# Substitutions in a minibinder against a Mycobacteriales exopolyphosphatase

The target is exopolyphosphatase/guanosine-5'-triphosphate, 3'-diphosphate pyrophosphatase from Mycobacteriales.

Target sequence: MPVSDADLETMRSQLGRPPRGALEVSYRTPDGQPAVVKTAPTLPDGTPFPTLYYLTDQRLTAEASRLEVAGVMRTMQARLGEDAELAADYRAAHEHYLAERNAIDDLGTDFSGGGMPDRVKCLHVLIAYALAEGPDRVRLGTEAVALAVENNPGLSGTAIPADWPTSASLGTSVAAASSPRE

Starting binder: DEDEFNFDFLFEIDDEDYEEVAQAFMQKLRRIRREKGPEAARKYFREFMKMMDKTDNPAFYHHLNHRILLEP

This is the structural model for those sequences.
């Protein structure tokens, strides 16, 4: 969906300036705010921008930052080394992310900013990706969104869909030989 | 390999340096694009991103993305 003038004004307010290279609003919150913008991989002045989905809602960026400070990325990183299904999900999410970006413009790099396919380096990127494409696209992003709701229940039904999977429904760490949903 | 690709300073930046470093990176990238063309700029960008990936500094990465996206 093309970015409307109204959405650009809201994103100007959210970010302080209008995002350059905005292609569409990929996620709108239940309370009506644009919250993830899809961005051109080559910005109007020729600058590369490998982040395909960018968080604009300040409630969501604040929670992403809190999760990063709390050490969530380190825990998720360790799980990638222990859980083959999770690692496969993450690699598939990476391949899809690159395919979407390359369909717009090929930057000649597989760098995504979020650390895919084998590291967890930015929850802002993973949360934006999960919200843009749905809870089945990138499991670690889906888990990060669920953790944001756990930390701030007021986000449910406002910034985040009320029917988003909970941390409980997603489980915790899953050993490859026993329980894939924990 | 060249002086332009020495990014060791990325291991030493504090949050008070983020804006200065991001601005310097953007200015250098634009200069390379102007003087040596878009392919040279893409190479510089790729080498910078490789080092960013090694530094494991998500706070700076987020700051840099914000700066790039909102550059006037």
């Amino acid at each position: 969906m093309p970015v409307s003038d109204a959405d650009l004004e809201t994103m100007r307010s959210q970010l302080g300036r209008p995002p350059r290279g905005a292609l569409e609003v990929s996620y709108r919150t239940p309370d009506g705010q644009p919250a993830v913008v899809k961005t051109a991989p080559t910005l109007p002045d020729g600058t590369p921008f490998p982040t395909l989905y960018y968080l604009t809602d300040q409630r969501l960026t604040a929670e992403a930052s809190r999760l990063e400070v709390a050490g969530v990325m380190r825990t998720m990183q360790a799980r990638l080394g222990e859980d083959a299904e999770l690692a496969a999900d993450y690699r598939a999410a990476h391949e899809h992310y690159l395919a979407e970006r390359n369909a717009i413009d090929d930057l000649g790099t597989d760098f995504s900013g979020g650390g895919m396919p084998d590291r967890v380096k930015c929850l802002h990127v993973l949360i934006a990706y999960a919200l843009a494409e749905g809870p089945d696209r990138v499991r670690l992003g889906t888990e990060a969104v669920a953790l944001a709701v756990e930390n701030n229940p007021g986000l449910s039904g406002t910034a985040i869909p009320a029917d988003w999977p909970t941390s409980a429904s997603l489980g915790t760490s899953v050993a490859a030989a026993s329980s894939p949903r924990e | 390999d060249e002086d332009e690709f020495n990014f060791d300073f990325l291991f030493e930046i504090d949050d008070e340096d983020y804006e200065e470093v991001a601005q310097a990176f953007m200015q250098k990238l634009r200069r390379i694009r102007r003087e040596k063309g878009p392919e040279a700029a893409r190479k510089y960008f790729r080498e910078f991103m490789k080092m960013m990936d090694k530094t494991d500094n998500p706070a700076f990465y987020h700051h840099l993305n914000h700066r790039i996206l909102l550059e006037p």

All structures and binding effects here were computed, and none has been checked by experiment.

## Helix 4 and its neighbours

The first mutant combined M26->R, H66->Y, L70->F and E71->L. In the starting binder, M26 grazed target R20 and T47, H66 hydrogen-bonded to target Y54, L70 lay against target L15, R17 and P19, and E71 rested on target R20. Predicted affinity was far lower, so the starting binder remained the working design. The mutant could not be placed reliably on the target. Larger rings at 66 and 70 may have crowded the interface, but no single substitution could be blamed.

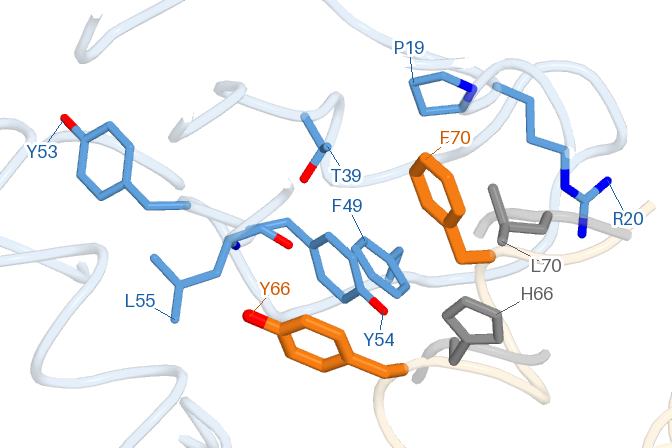
L70->F and H66->Y laid onto the earlier pose near target P19, R20, F49 and Y54, with old side chains gray, new ones orange and target residues blue. The close-ups each come from a single predicted structure, whose polar contacts are dashed; the text goes by what most predictions agree on, which may be fewer bonds.

Next came M52->K, D53->F, H62->Y and P72->D. M52 had no consistent partner, while D53 touched target F111, formed a salt bridge with R119 and made backbone hydrogen bonds to R119 and K121. H62 sat against target H124, and P72 against target R17. The modelled interface deteriorated sharply, and the mutant was dropped. Again no dependable pose emerged, leaving the lost acid at 53 and the bulkier ring at 62 as no more than possible causes.

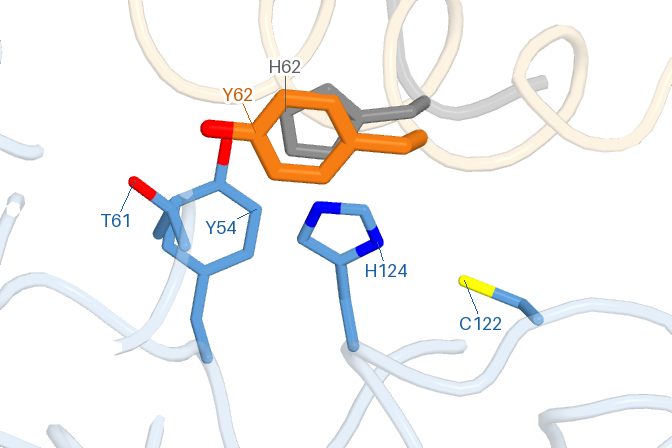
H62->Y beside target Y54, T61, C122 and H124.

## Around the target's G46 to P50 loop

A41->M changed a helix 3 alanine that made no lasting contact with the target. Predicted affinity increased, and this became the working design. M41 reached target G46, and binder R46 picked up a contact with target G108. Methionine's long, flexible side chain probably bridged a gap that alanine could not span.

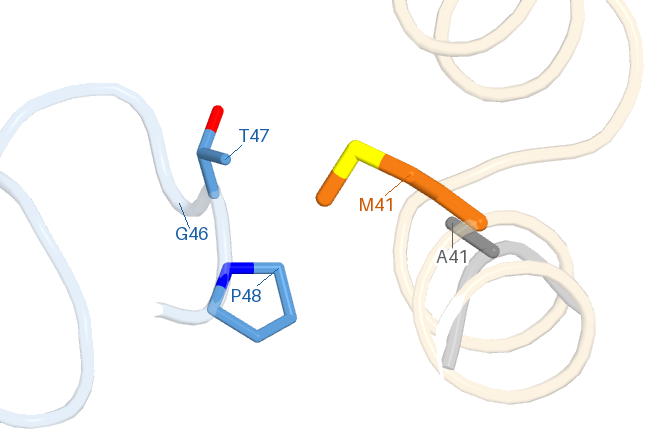
A41->M next to target G46, T47 and P48.

In helix 4, I68->V shortened a residue that leaned on target F49 and hydrogen-bonded through its backbone to target R20. The substitution was predicted to be deleterious and was not kept. Valine retained both interactions, but the contacts of binder M41 and R46 with target G46 and G108 disappeared. One carbon fewer may have loosened the fit, although the local contacts did not explain the result.

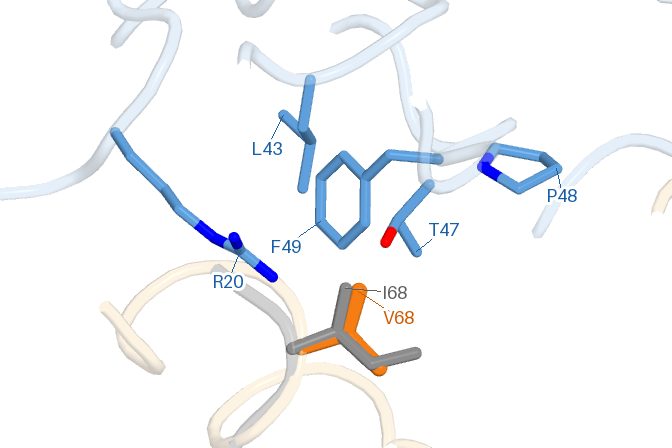
I68->V among target R20, L43, T47, P48 and F49.

L29->Y replaced a helix 2 leucine that only brushed target T47. The modelled interface improved, and Y29 joined the working design. The ring settled against T47, binder F45 shifted from target P50 to T47, and binder M49 gained target P50 and T109. The larger side chain likely covered more of this loop and adjusted how helix 3 sat on it.

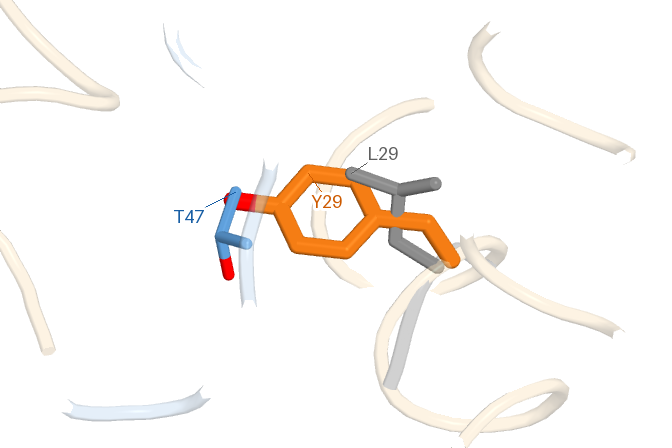
L29->Y beside target T47.

I13->V, R46->F, N65->M and L70->T were then made together. I13 had no regular target contact, and R46 touched target G108. N65 lay against target F49 and Y54 and hydrogen-bonded to T51, while L70 contacted target L15, R17 and P19, with a backbone hydrogen bond to R17. Predicted affinity was higher, and all four were carried forward.

F46 spread across target P48, P50, L107, T109 and F111, and M65 met target F49 and P50. T70 kept only its contacts with target L15 and R17, and V13 stayed off the interface. Nearby, binder M41 moved from target G46 to P48, and binder F45 returned from T47 to P50. Covering a largely nonpolar patch with nonpolar side chains plausibly outweighed the lost hydrogen bonds, though the credit belonged to the set as a whole.

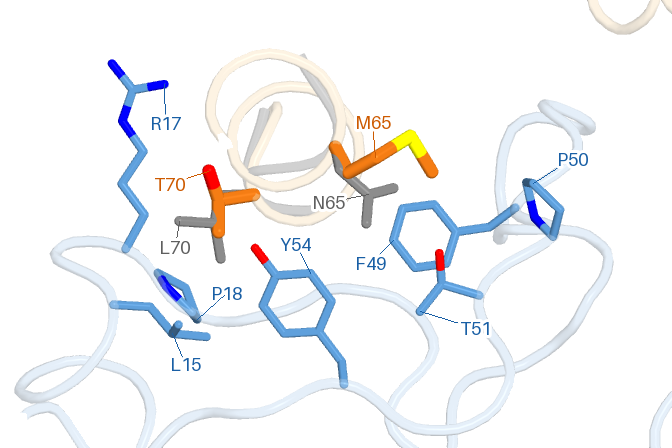
L70->T and N65->M with target L15, R17, F49, P50, T51 and Y54.

## The edges of the interface

R33->K altered a residue that hydrogen-bonded to the backbone of target G46. It was predicted to be neutral, so R33 stayed. Lysine bonded to the backbone of target D45 instead, suggesting that either long donor could find a carbonyl on this loop.

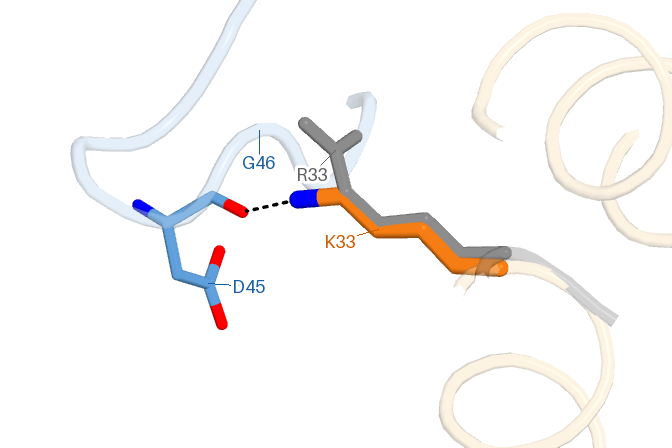
R33->K near target D45 and G46.

In helix 4, P58->A removed a proline that rested against target E68 and M73. Predicted affinity hardly moved, and the working design kept P58. Alanine held on to M73 alone, while binder D56 gained a salt bridge with target K121. Either the E68 contact was worth little or the new bridge offset its loss.

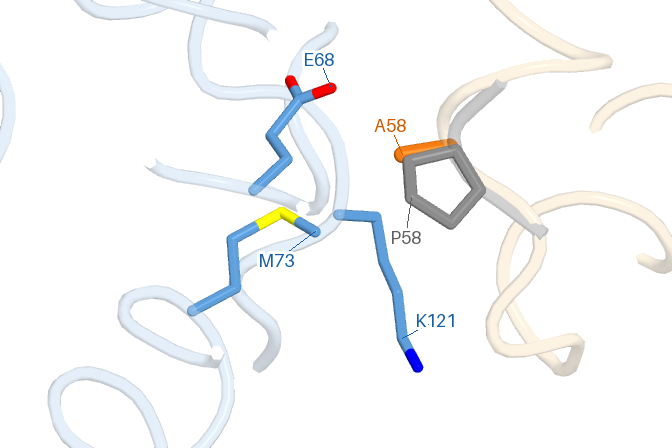
P58->A with target E68, M73 and K121.

D53->E lengthened an acid whose only partner by this stage was target F111. The modelled interface was about as good as before, and D53 was retained. E53 still touched F111, reached target K121, hydrogen-bonded to the backbone of G115 and formed a salt bridge with R119. Binder D56 also paired with target K121, while binder T55 lost its backbone bond to it. The extra polar contacts brought no net gain, perhaps because they only replaced interactions with water.

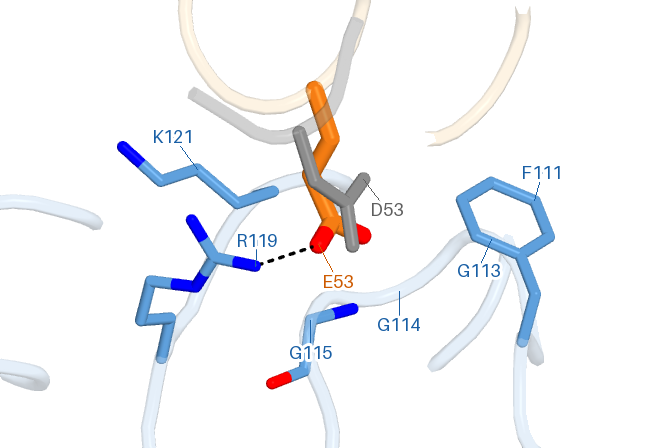
D53->E among target F111, G115, R119 and K121.

## The face of helix 3 and the end of helix 4

Another mutant carried F46->V, R67->E, I68->T and P72->S. F46 covered the target patch of P48, P50, L107, T109 and F111. R67 sat near the like-charged target R17, which P72 skimmed, and I68 engaged target F49 and the R20 backbone bond. Predicted affinity decreased steeply, and none of the four was kept.

V46 made only a glancing contact with target L107, and binder M65 lost target P50. E67 formed a salt bridge with target R17, T68 kept the isoleucine's partners, and S72 came away from the target. The uncovered patch was the likeliest cause, and the better charge pairing did not rescue the mutant.

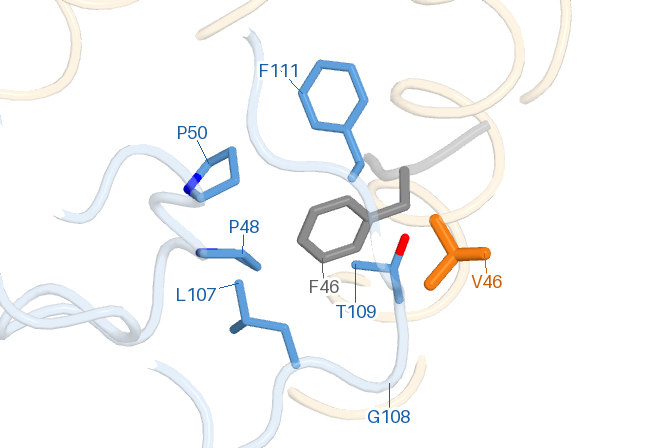
F46->V facing target P48, P50, L107, T109 and F111.

F45->L, F46->L, I68->L and E71->R followed. F45 lay over target P48 and P50, with F46 on its broad patch alongside. I68 touched target F49 and E71 touched target R20, and both made backbone hydrogen bonds to R20. The combination was predicted to be strongly deleterious and was discarded.

L45 contacted target T47 and P48, and L46 only P48 and T109, so neither reached P50. L68 preserved the old contacts. R71 gained a salt bridge with target D45 but put a positive charge beside target R20. Leucine's hydrophobicity apparently could not stand in for the broad phenyl rings, although the charge reversal may also have contributed.

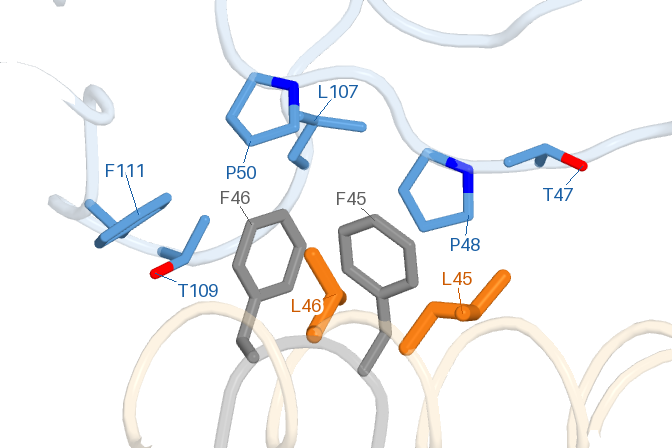
F46->L and F45->L against target T47, P48, P50, L107, T109 and F111.

The next set was M41->R, F46->M, D53->V and L69->F. M41 touched target P48, F46 spanned the patch from P48 to F111, and D53 touched target F111. L69 nestled against target P19, F49 and Y54 and shared a main-chain hydrogen bond with R20. Predicted affinity was much lower, leaving the working design unchanged.

R41 hydrogen-bonded to the backbones of target D45 and G46, V53 added target K121, and F69 extended to target L15, R20, V37 and T39. M46, however, reached only target P48 and T109. New contacts elsewhere seemingly failed to make up for the reduced coverage at 46, and F69 may have been too large for its site.

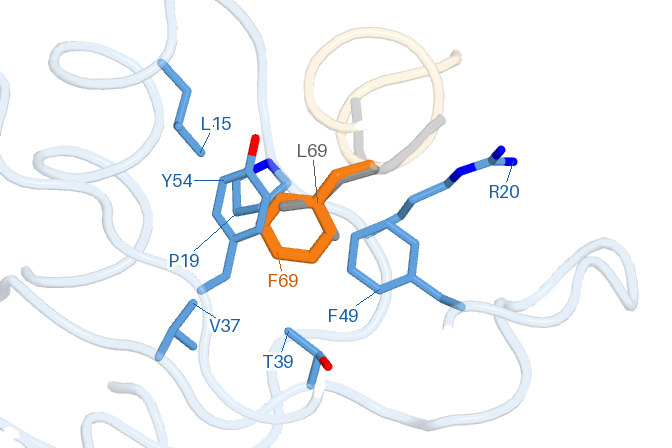
L69->F surrounded by target L15, P19, R20, V37, T39, F49 and Y54.

## The tail and flanking positions

At the C-terminus, P72->Q replaced a residue in marginal contact with target R17. Predicted affinity was essentially unchanged, and proline stayed. Glutamine was just as loosely engaged, as might be expected at a chain end, and binder H66 lost its contact with target L15 at no apparent cost.

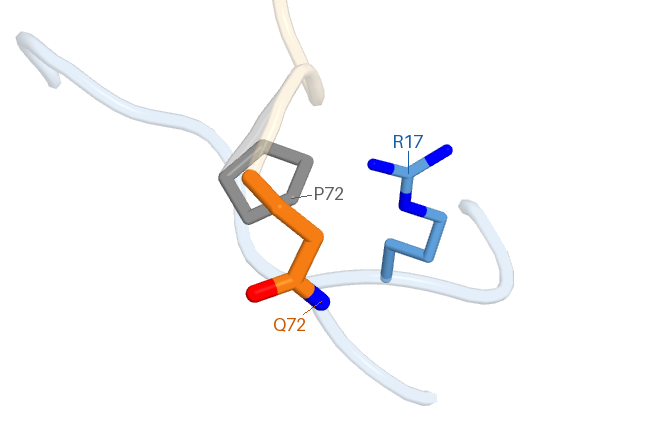
P72->Q beside target R17.

E39->K reversed the charge of a helix 3 residue with no stable target partner. This was predicted to be neutral and was not adopted. Lysine found no partner either, so the position was probably too remote for its charge to matter.

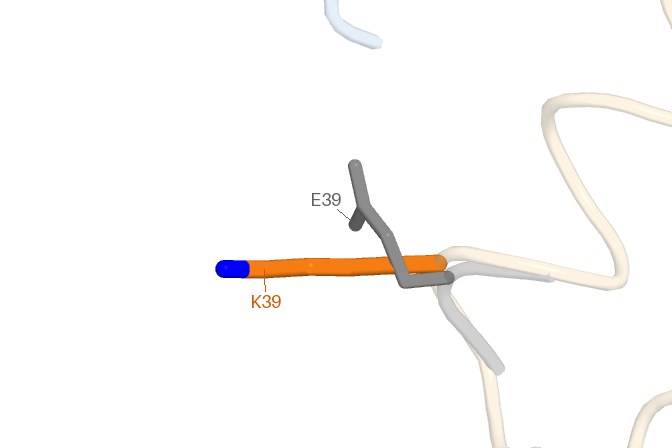
E39->K, with no target residue close enough to be drawn.

M41->A, D56->E, R67->A and E71->M made up the following mutant. M41 contacted target P48, D56 formed a salt bridge with target R74, R67 lay near target R17, and E71 rested on target R20. The modelled interface deteriorated, and the working design stood.

A41 and E56 both lost touch with the target, A67 only grazed target R17, and M71 kept just the backbone bond to target R20. The decline agreed with the earlier benefit of methionine at 41, though the lost salt bridge could have shared the blame.

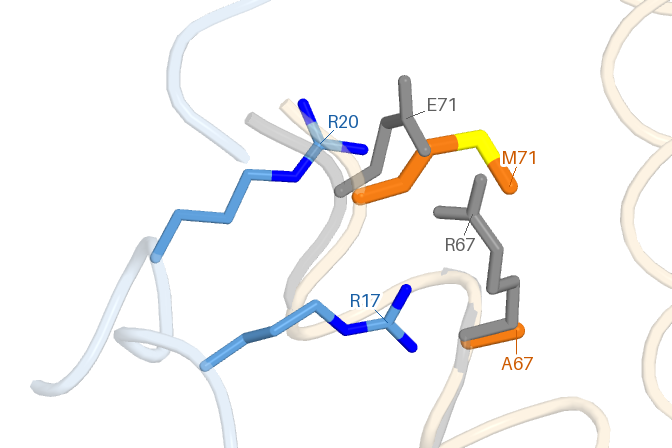
E71->M and R67->A near target R17 and R20.

Then came Y29->F, M49->P, I68->Q and L69->A. Y29 lay against target T47, M49 against F111, I68 against F49, and L69 against P19, F49 and Y54. Predicted affinity fell a long way, and the set was rejected.

F29 no longer held target T47, and A69 lost target P19. P49 and Q68 kept their predecessors' partners, and the backbone bonds from 68 and 69 to target R20 survived. Proline may have distorted helix 3 and alanine may have left a cavity, but these effects were not separated.

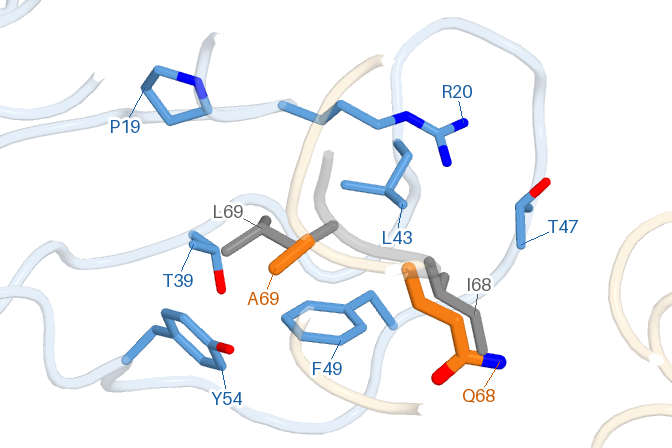
L69->A and I68->Q with target P19, R20, T39, F49 and Y54.

## Helix 3 against target P48 and P50

F45->A, F46->E, D53->P and P58->V were applied together. Both phenylalanines covered target P48 and P50, with F46 also reaching L107, T109 and F111. D53 touched target F111, and P58 touched target E68 and M73. Predicted affinity dropped markedly, so these were not carried forward.

The binder shifted on the target. A45 retained only target P48, E46 made no persistent contact, and V58 was only loosely engaged. P53 still met target F111 and gained a backbone bond to K121. A carboxylate would be a poor match for the nonpolar patch, and a proline in helix 3 may have added strain.

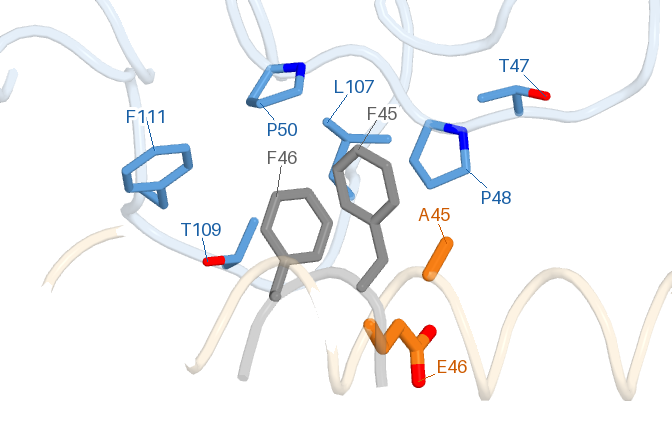
F46->E and F45->A facing target P48, P50, L107, T109 and F111.

F45->V changed only the ring lying across target P48 and P50. Predicted affinity was lower, and F45 remained. Valine kept P48 but fell short of P50, which binder M65 also lost, although binder M49 gained it. This isolated position 45 and suggested that it needed a side chain large enough to cover both prolines.

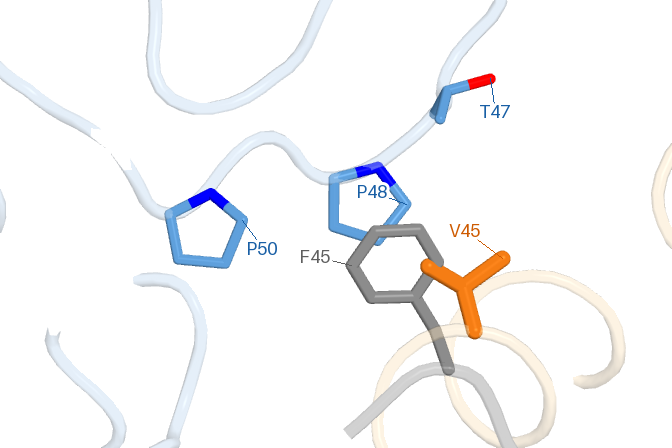
F45->V beside target T47, P48 and P50.

## The complete interface

The best design carried I13->V, L29->Y, A41->M, R46->F, N65->M and L70->T. Its interface was modelled with confidence, and its predicted affinity was far higher than that of the starting binder.

Final binder: DEDEFNFDFLFEVDDEDYEEVAQAFMQKYRRIRREKGPEAMRKYFFEFMKMMDKTDNPAFYHHLMHRILTEP

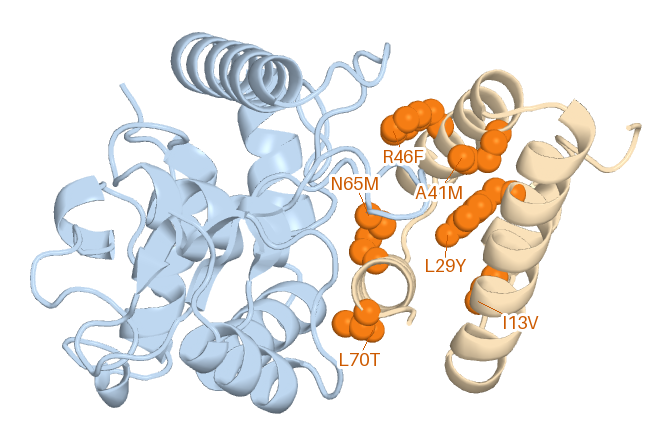
The final complex, with the target pale blue, the binder pale orange and the side chains that differ from the start as orange spheres.

Overall, the predictions favored broad, mostly nonpolar coverage of the target's T47 to P50 stretch and the adjoining L107, T109 and F111. Single substitutions supported tyrosine at binder position 29, methionine at 41, phenylalanine at 45 and isoleucine over valine at 68. Phenylalanine at 46 made the widest contacts, and every mutant that replaced it fared much worse, although each carried other changes. On the same indirect footing, the models favored methionine at 65 against target F49 and P50, and leucine at 69 against target P19, F49 and Y54, with the binder backbone at 68, 69 and 71 bonded to target R20.

Binder positions 33, 39, 53, 58 and 72 each tolerated the one substitution tested there alone, and added salt bridges brought no evident predicted gain. The predictions argued against shrinking the side chains at 41, 45 and 68 and, less directly, against a smaller or charged residue at 46, new prolines in helix 3 and bulkier rings along helix 4.